The target is an acyl carrier protein from an uncultured Ruegeria species, and the binder is a nanobody.

Target sequence: MQLSDPKQKDKHAFAATPINKRNEKRTMTETMTHPTAEEIALFMRHELARQLNVNQAEIDQDTPFVDLGMSSRDAVTLVGQLEDKFCVHIEASAAWDHPTIKDMSAHLLSLVNSR

Starting nanobody: QVQLVESGGGLVQAGGSLRLSCAASGNISDVSITGWYRQTPGSQRELVATIFIDRETNAGNTNYVDSVKGRFTISGDNAKNTVYLQMSSLKPEDTAVYYCNLYLLSDNPSDYGDYWGQGTQVTVSS

Computed backbone of the complex, before any changes:
């Protein structure tokens, strides 16, 4: 069995709304210690698109990870990437207990807020 | 060294049932993930069902792809180091070679293991 390498063109609307909605601290390579749920969800969509070689815009936050074709190795990898990005410990079973981007983002936000 | 042996495949008519077994030999860490995958000729292996097992807490969280929900059940017998896939209401499109995958976690990531069985054929006739 081999893991697929997702490839994704990151063309997203990064438009600053005229109202003060944006601060320019978001990058995919930096740690993020005070994320919003949306920032967590965006990070997961980007990483899943890349790992699974699907279009980021087509990943629905309600689709179970298994229906995206995520293997056991992919799930463990995702959890580790979330731990690194958001500086939290995440239990090994998390992708099974919280099996969508929406569910995992809510779980991560609670972990971040309780540390 | 862990080895996996699948069994329980065979020929069955549509609407029938089979139970696949994946028996692991060797020392199995407390935390493991077993996945059943299936493959038809010319296609990549596709996930069918997974079970996350933590032998300390007796966790056994499962997930299924949509196409098998309500028809297949994955379960484990930790005393026998064996994971089962109970397949019911079988359809011709379930015909495939079924592979067991065992992914072992440990406190030391260099000790993670990714093991595959040899596969067992399931053939569902009309």
């Amino acid at each position: 069995m081999q893991l697929s390498d997702p490839k994704q063109k990151d063309k997203h609307a990064f438009a600053a709304t005229p109202i003060n909605k944006r601060n320019e601290k978001r990058t995919m390579t930096e740690t993020m210690t005070h994320p919003t749920a949306e920032e967590i969800a965006l990070f997961m969509r980007h990483e899943l698109a890349r790992q699974l070689n699907v279009n980021q815009a087509e990943i629905d936050q309600d689709t179970p990870f298994v229906d995206l074709g995520m293997s056991s190795r992919d799930a463990v990898t995702l959890v580790g990437q979330l731990e690194d990005k958001f500086c939290v410990h995440i239990e090994a079973s998390a992708a099974w207990d919280h099996p969508t981007i929406k569910d995992m983002s809510a779980h991560l936000l609670s972990l971040v807020n309780s540390r | 060294q862990v080895q996996l042996v699948e069994s329980g495949g065979g020929l069955v008519q549509a609407g029938g049932s089979l139970r696949l077994s994946c028996a692991a030999s060797g020392n199995i860490s407390d935390v493991s993930i077993t996945g059943w995958y299936r493959q038809t000729p010319g296609s990549q292996r596709e996930l069918v069902a997974t079970i996350f097992i933590d032998r300390e807490t007796n966790a056994g969280n499962t997930n299924y792809v949509d196409s098998v929900k309500g028809r297949f059940t994955i379960s484990g017998d930790n005393a026998k180091n064996t994971v089962y896939l109970q397949m019911s209401s079988l359809k011709p499109e379930d015909t495939a070679v079924y592979y067991c995958n065992l992914y072992l976690l440990s406190d030391n990531p260099s000790d993670y293991g990714d093991y595959w069985g040899q596969g067992t054929q399931v053939t569902v006739s009309s």

The site on the target combines helix residues V66, D67, S72, R73, V76, W96 and D97 with loop residues M70, S71, A92, S93 and P99. Numbering runs sequentially along each chain, without an antibody scheme. All structures and outcomes here are computed predictions, and none comes from an experiment.

The nanobody meets this site with its framework and its three variable loops, CDR1, CDR2 and CDR3. Each step makes replacements in the best design so far, initially the starting nanobody, and is judged against it.

What happens with F to W at position 52, in CDR2?

Prediction: The design ranks worse. F52 lies against the target's A92, S93 and W96, whereas the tryptophan variant has no reliable placement. The larger ring may fit this patch poorly, and F52 stays.

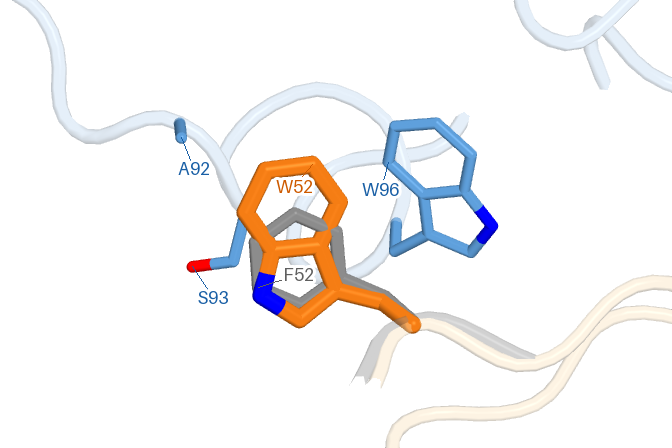
F to W at position 52, overlaid on the earlier pose, with the old side chain gray, the new one orange and target A92, S93 and W96 blue. Only one of the repeated predictions is pictured each time, with dashes for its possible hydrogen bonds; only those that persist from model to model count as bonds in the text.

How does I to Q at position 33, in CDR1, fare?

Prediction: It is expected to hurt greatly. I33 rests on target S72 and W96, and with glutamine the pose becomes uncertain. A polar amide is probably a poor substitute for a branched hydrocarbon beside tryptophan.

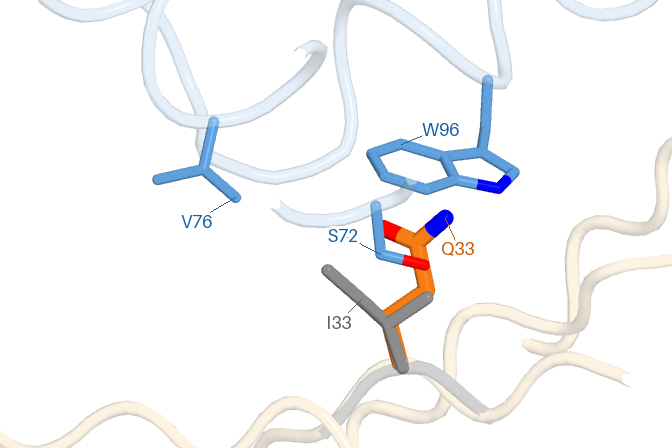
I to Q at position 33, overlaid near target S72, V76 and W96.

What about F to Y at position 52 with N to F at position 101, in CDR3?

Prediction: The pair ranks far worse. It adds a hydroxyl to the ring facing target A92, S93 and W96, and bulk where N101 only grazes target S72. No dependable pose emerges, and either replacement could be responsible.

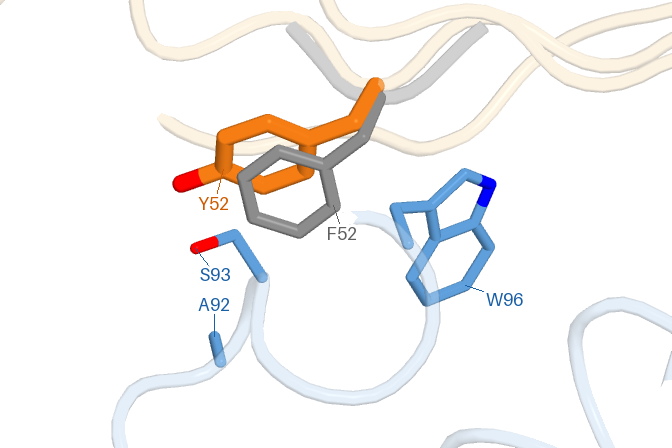
F to Y at position 52, overlaid near target A92, S93 and W96.

What does Y to H at position 103, in CDR3, do?

Prediction: This step ranks far worse. Y103 spans target S72, R73 and V76, while the variant cannot be placed with confidence. Histidine's smaller, more polar ring may be unable to cover that stretch of helix.

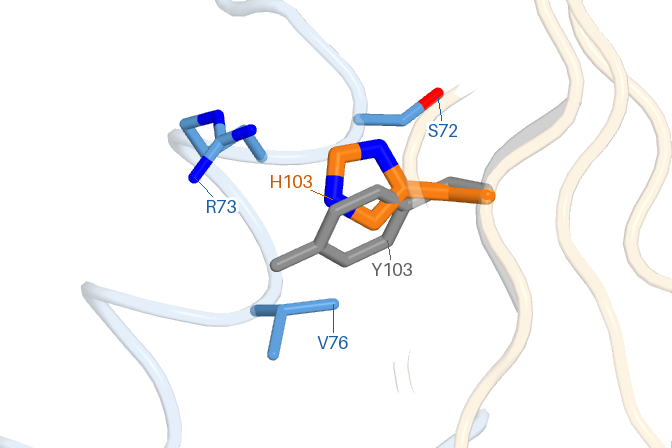
Y to H at position 103, overlaid near target S72, R73 and V76.

Where does F to M at position 52 leave the design?

Prediction: It ranks far worse. The contacts of F52 with target A92, S93 and W96 give way to an uncertain pose. Methionine is also hydrophobic, which suggests that the flat, rigid shape of phenylalanine matters too.

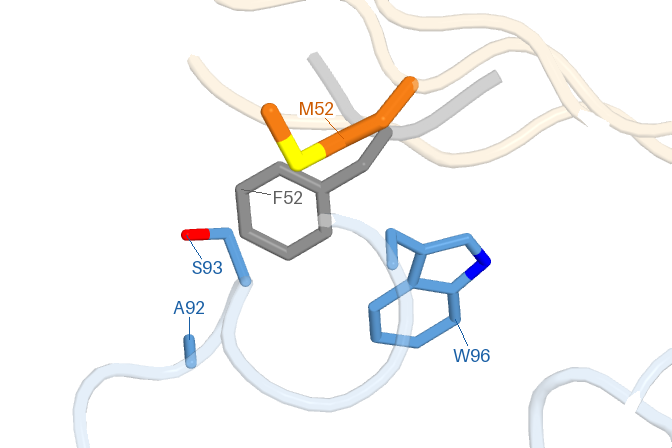
F to M at position 52, beside target A92, S93 and W96.

What follows from F to L at position 52 with S to D at position 106, in CDR3?

Prediction: Together they are expected to hurt badly. Leucine removes the ring from target A92, S93 and W96, while aspartate adds charge where S106 has no lasting contact. The pose is unresolved, and the two effects cannot be separated.

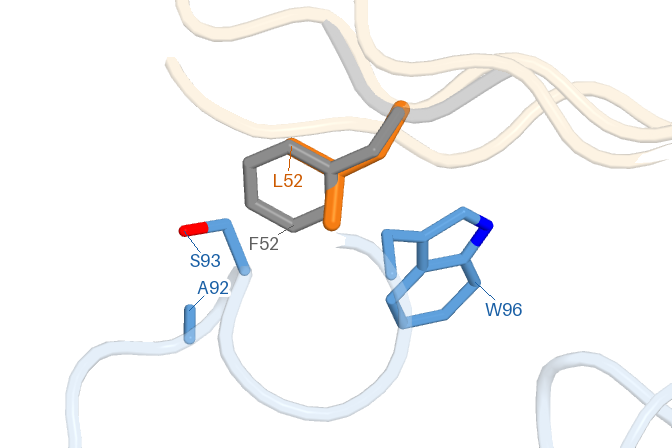
F to L at position 52, overlaid near target A92, S93 and W96.

How does F to W at position 52 combine with Y to V at position 103?

Prediction: The combination ranks far worse. The side chain facing target A92, S93 and W96 grows, the one facing target S72, R73 and V76 shrinks, and no trustworthy pose results. Since tryptophan alone costs less, valine probably adds to the damage.

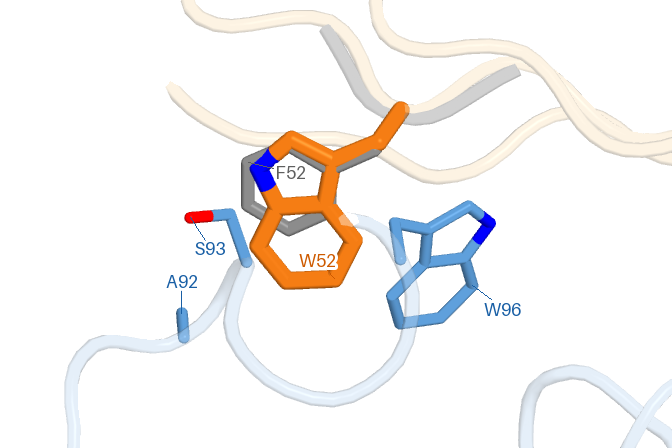
F to W at position 52, overlaid near target A92, S93 and W96.

What comes of Y to D at position 103 and Y to F at position 112, both in CDR3?

Prediction: This variant ranks far worse, leaving the starting nanobody as the best design so far. Both tyrosines touch target V76, and Y103 also covers target S72 and R73. Aspartate could in principle pair with that arginine, but there is no reliable pose to support the idea.

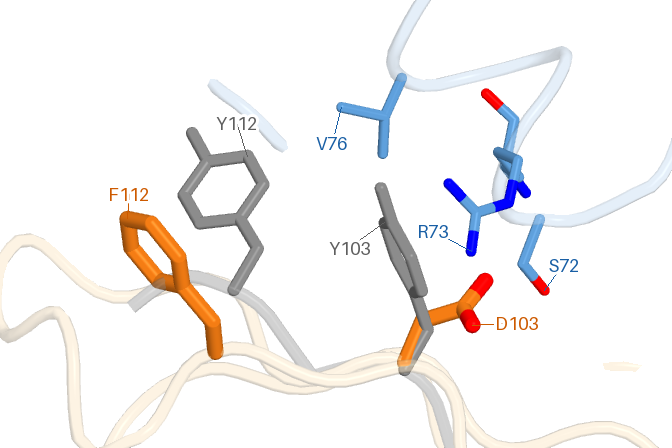
Y to D at position 103 and Y to F at position 112, overlaid near target S72, R73 and V76.

What is the effect of Y to K at position 112?

Prediction: The design ranks far better and becomes the best design so far. Y112 leans on target V76, whereas lysine finds no consistent partner, and the binder's D114 also loses its packing against target R73. These lost contacts do not explain the gain. One possibility is that the tyrosine ring sits awkwardly here, while a flexible, charged chain can turn toward water.

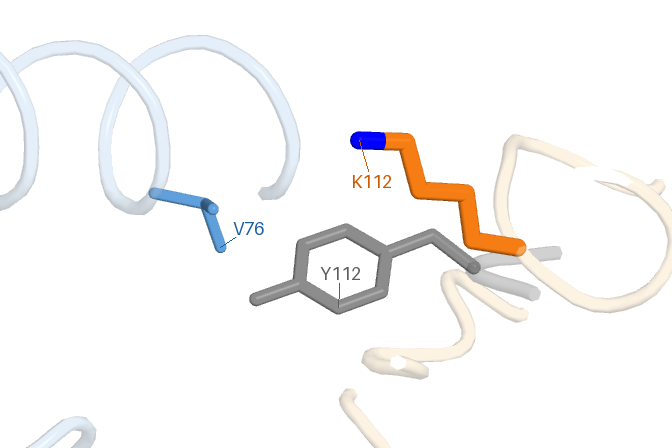
Y to K at position 112, with target V76.

With K112 in place, what about T to D at position 50, in CDR2, and Y to Q at position 103?

Prediction: The pair is expected to hurt greatly. T50 rests against target W96, but D50 instead hydrogen bonds to target S72, including its backbone. Q103 only brushes target R73 and V76, where tyrosine packs.

The nanobody shifts, so that its V31 meets target A92, and its N101 and D107 hydrogen bond to target R73 and H89, respectively. Meanwhile its L47, F52 and N61 lose their respective contacts with target V66, A92 and D97. The new hydrogen bonds apparently cannot make up for the original arrangement.

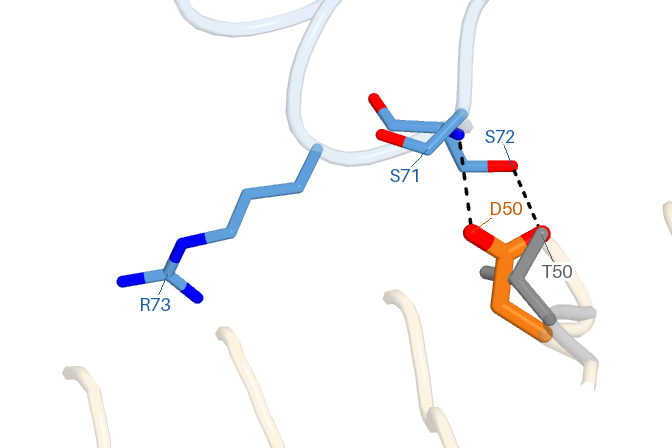
T to D at position 50, with the old binder overlaid, near target S71, S72 and R73.

How does the design respond to N to R at position 101?

Prediction: It ranks far worse. N101 makes only glancing contact with target S72, and the arginine variant has no settled pose. A long, positive side chain might crowd the interface or repel target R73.

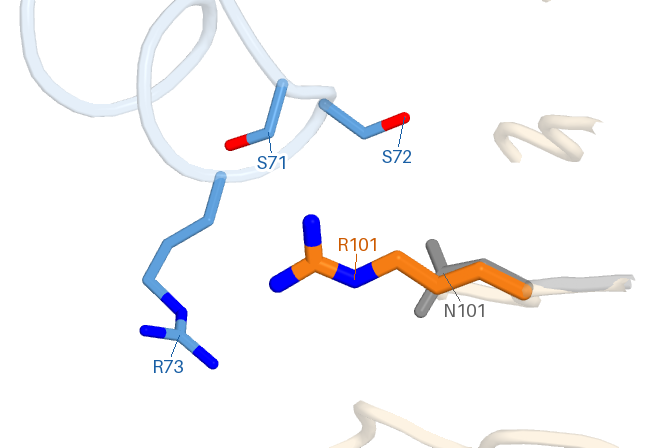
N to R at position 101, overlaid near target S71, S72 and R73.

What does L to F at position 105, in CDR3, bring?

Prediction: The replacement is expected to hurt a great deal. L105 sits against target V76, and with phenylalanine the binder's placement is unclear. There may be too little room for a rigid ring.

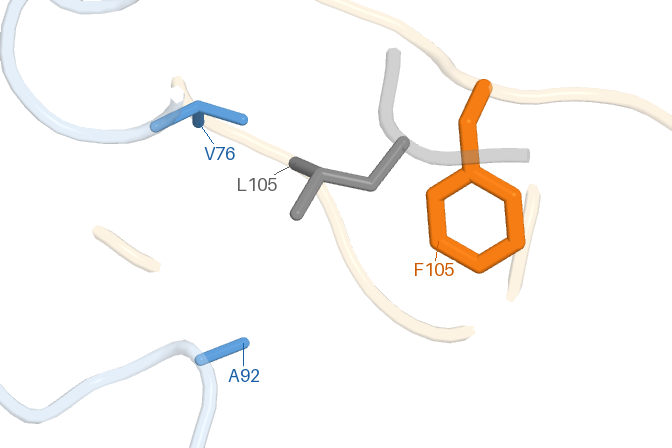
L to F at position 105, overlaid near target V76 and A92.

What happens with Y to V at position 103 on its own?

Prediction: The variant ranks far worse. Where tyrosine covers target S72, R73 and V76, valine scarcely reaches S72, suggesting that it is too short. The binder's D66 also comes close to target D67, bringing like charges together.

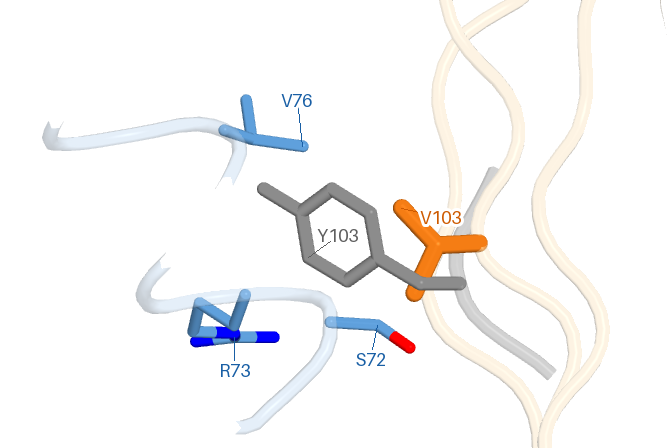
Y to V at position 103, beside target S72, R73 and V76.

How does V to L at position 31, in CDR1, compare?

Prediction: It ranks better, and L31 joins K112 in the best design so far. V31 has no regular contact with the target, while the longer leucine just reaches target A92. Elsewhere, packing is lost between binder N63 and target W96, and between binder L105 and target V76. The extra reach may help, though so light a touch hardly explains the result.

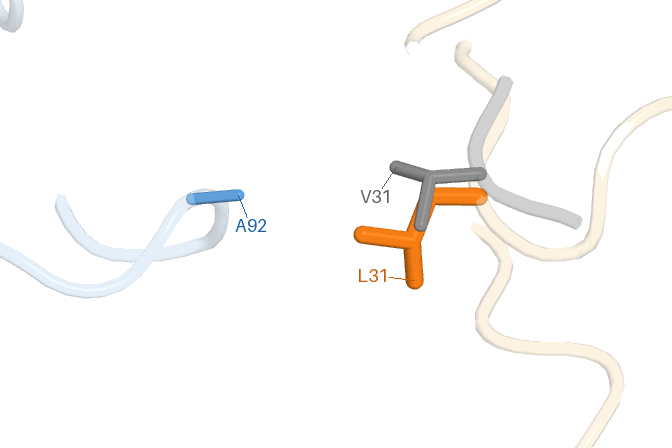
V to L at position 31, with target A92.

With L31 present, what does K to Y at position 112 do?

Prediction: Restoring tyrosine ranks far worse, so lysine stays. K112 has no stable partner on the target, yet this replacement leaves the pose in doubt. Lysine thus outranks tyrosine with either valine or leucine at position 31.

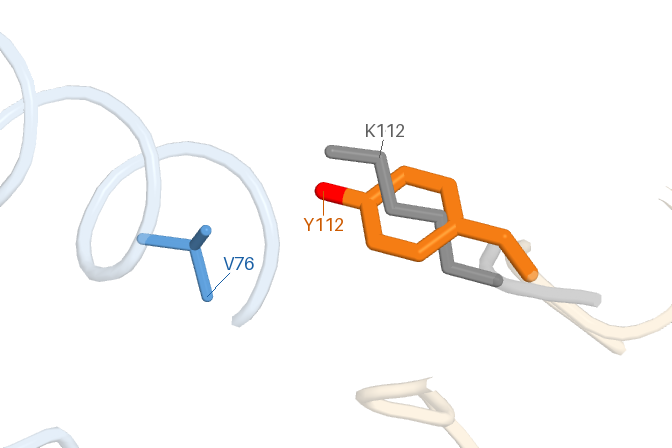
K to Y at position 112, overlaid near target V76.

What about S to G at position 106 together with K to D at position 112?

Prediction: The pair is expected to help, and both replacements enter the best design so far. Neither serine nor glycine at 106 keeps contact with the target, while D112, unlike lysine, lightly touches target V76. Binder T50 gains a hydrogen bond to target W96 and binder N63 gains one to that residue's backbone, although binder N61 stops packing against it.

Glycine may let the loop settle differently, but neither replacement can take the credit alone. Position 112 does not appear to need a positive charge.

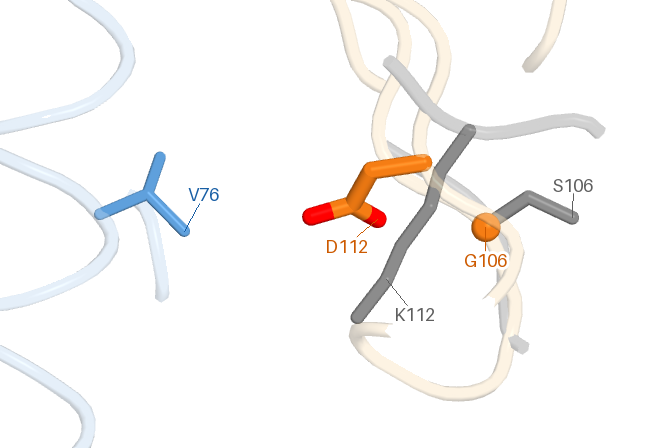
K to D at position 112 and S to G at position 106, with target V76.

How does F to W at position 52 fare alongside Y to F at position 103?

Prediction: This step ranks far worse. The nanobody adopts a different pose, with position 52 leaving target A92, S93 and W96 to skim target K85, and position 103 leaving target S72, R73 and V76 for target L42. Keeping both residues aromatic is evidently not enough, though the role of the lost hydroxyl is not isolated.

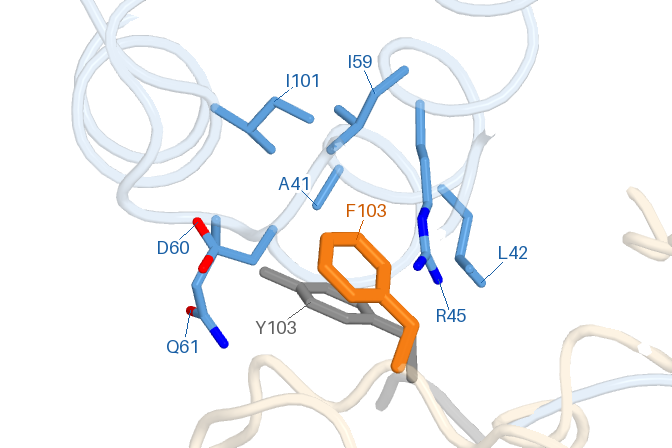
Y to F at position 103, with the old binder overlaid, among target residues including A41, L42 and R45.

What results from I to P at position 33 with F to V at position 52?

Prediction: The two are expected to hurt severely, and neither is kept. I33 and F52 both press on target W96, with I33 also meeting target S72 and F52 meeting target A92 and S93. The variant has no convincing pose. Proline may distort CDR1, and valine may leave a gap.

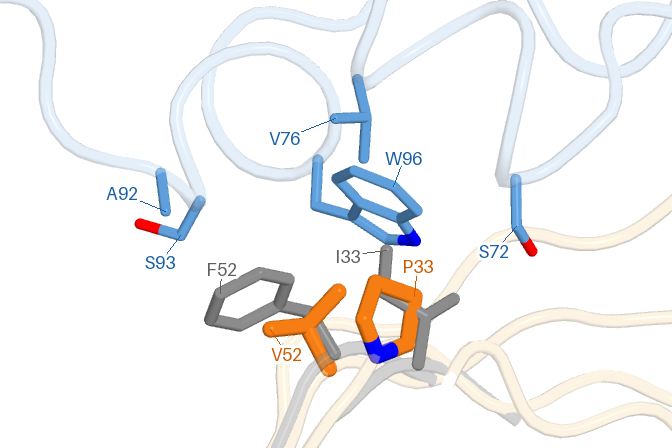
I to P at position 33 and F to V at position 52, overlaid near target S72, A92, S93 and W96.

The best design overall carries V to L at position 31, S to G at position 106 and Y to D at position 112. It ranks far better than the start, and its interface is predicted with confidence.

Final nanobody: QVQLVESGGGLVQAGGSLRLSCAASGNISDLSITGWYRQTPGSQRELVATIFIDRETNAGNTNYVDSVKGRFTISGDNAKNTVYLQMSSLKPEDTAVYYCNLYLLGDNPSDDGDYWGQGTQVTVSS

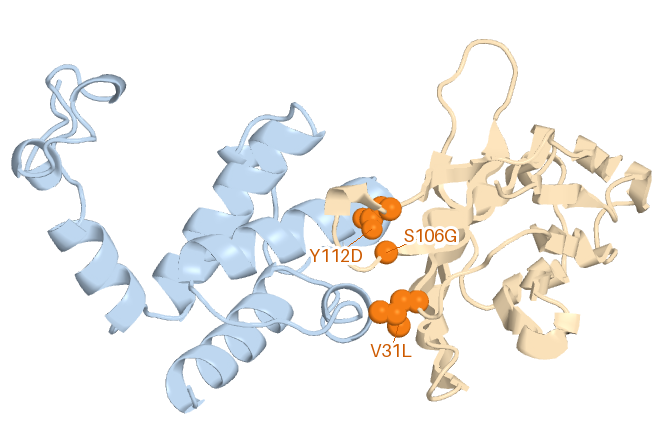
The final complex, with the target pale blue, the binder pale orange and the side chains that differ from the start as orange spheres.

So what does this target want from a binder? The predictions favor hydrophobic cover for target W96 from the binder's branched I33 and aromatic F52, and a tyrosine at binder position 103 lying across target S72, R73 and V76. Every variant that alters one of these three ranks lower.

Around that core, the favored model has hydrogen bonds from binder T50 and N63 to target W96, and from binder N61 to target D97. Binder L47, N63 and V65 pack around target V66, binder D66 shares a backbone hydrogen bond with target D67, and binder D114 forms a salt bridge with target R73. None of these is replaced alone, so their importance is inferred from the structure.

At the margins, the predictions favor leucine at binder position 31 and a charged residue at 112, either lysine or, better still, aspartate accompanied by glycine at 106. They argue against tyrosine at 112, arginine at 101 and phenylalanine at 105, and against trading the core's packing for new hydrogen bonds.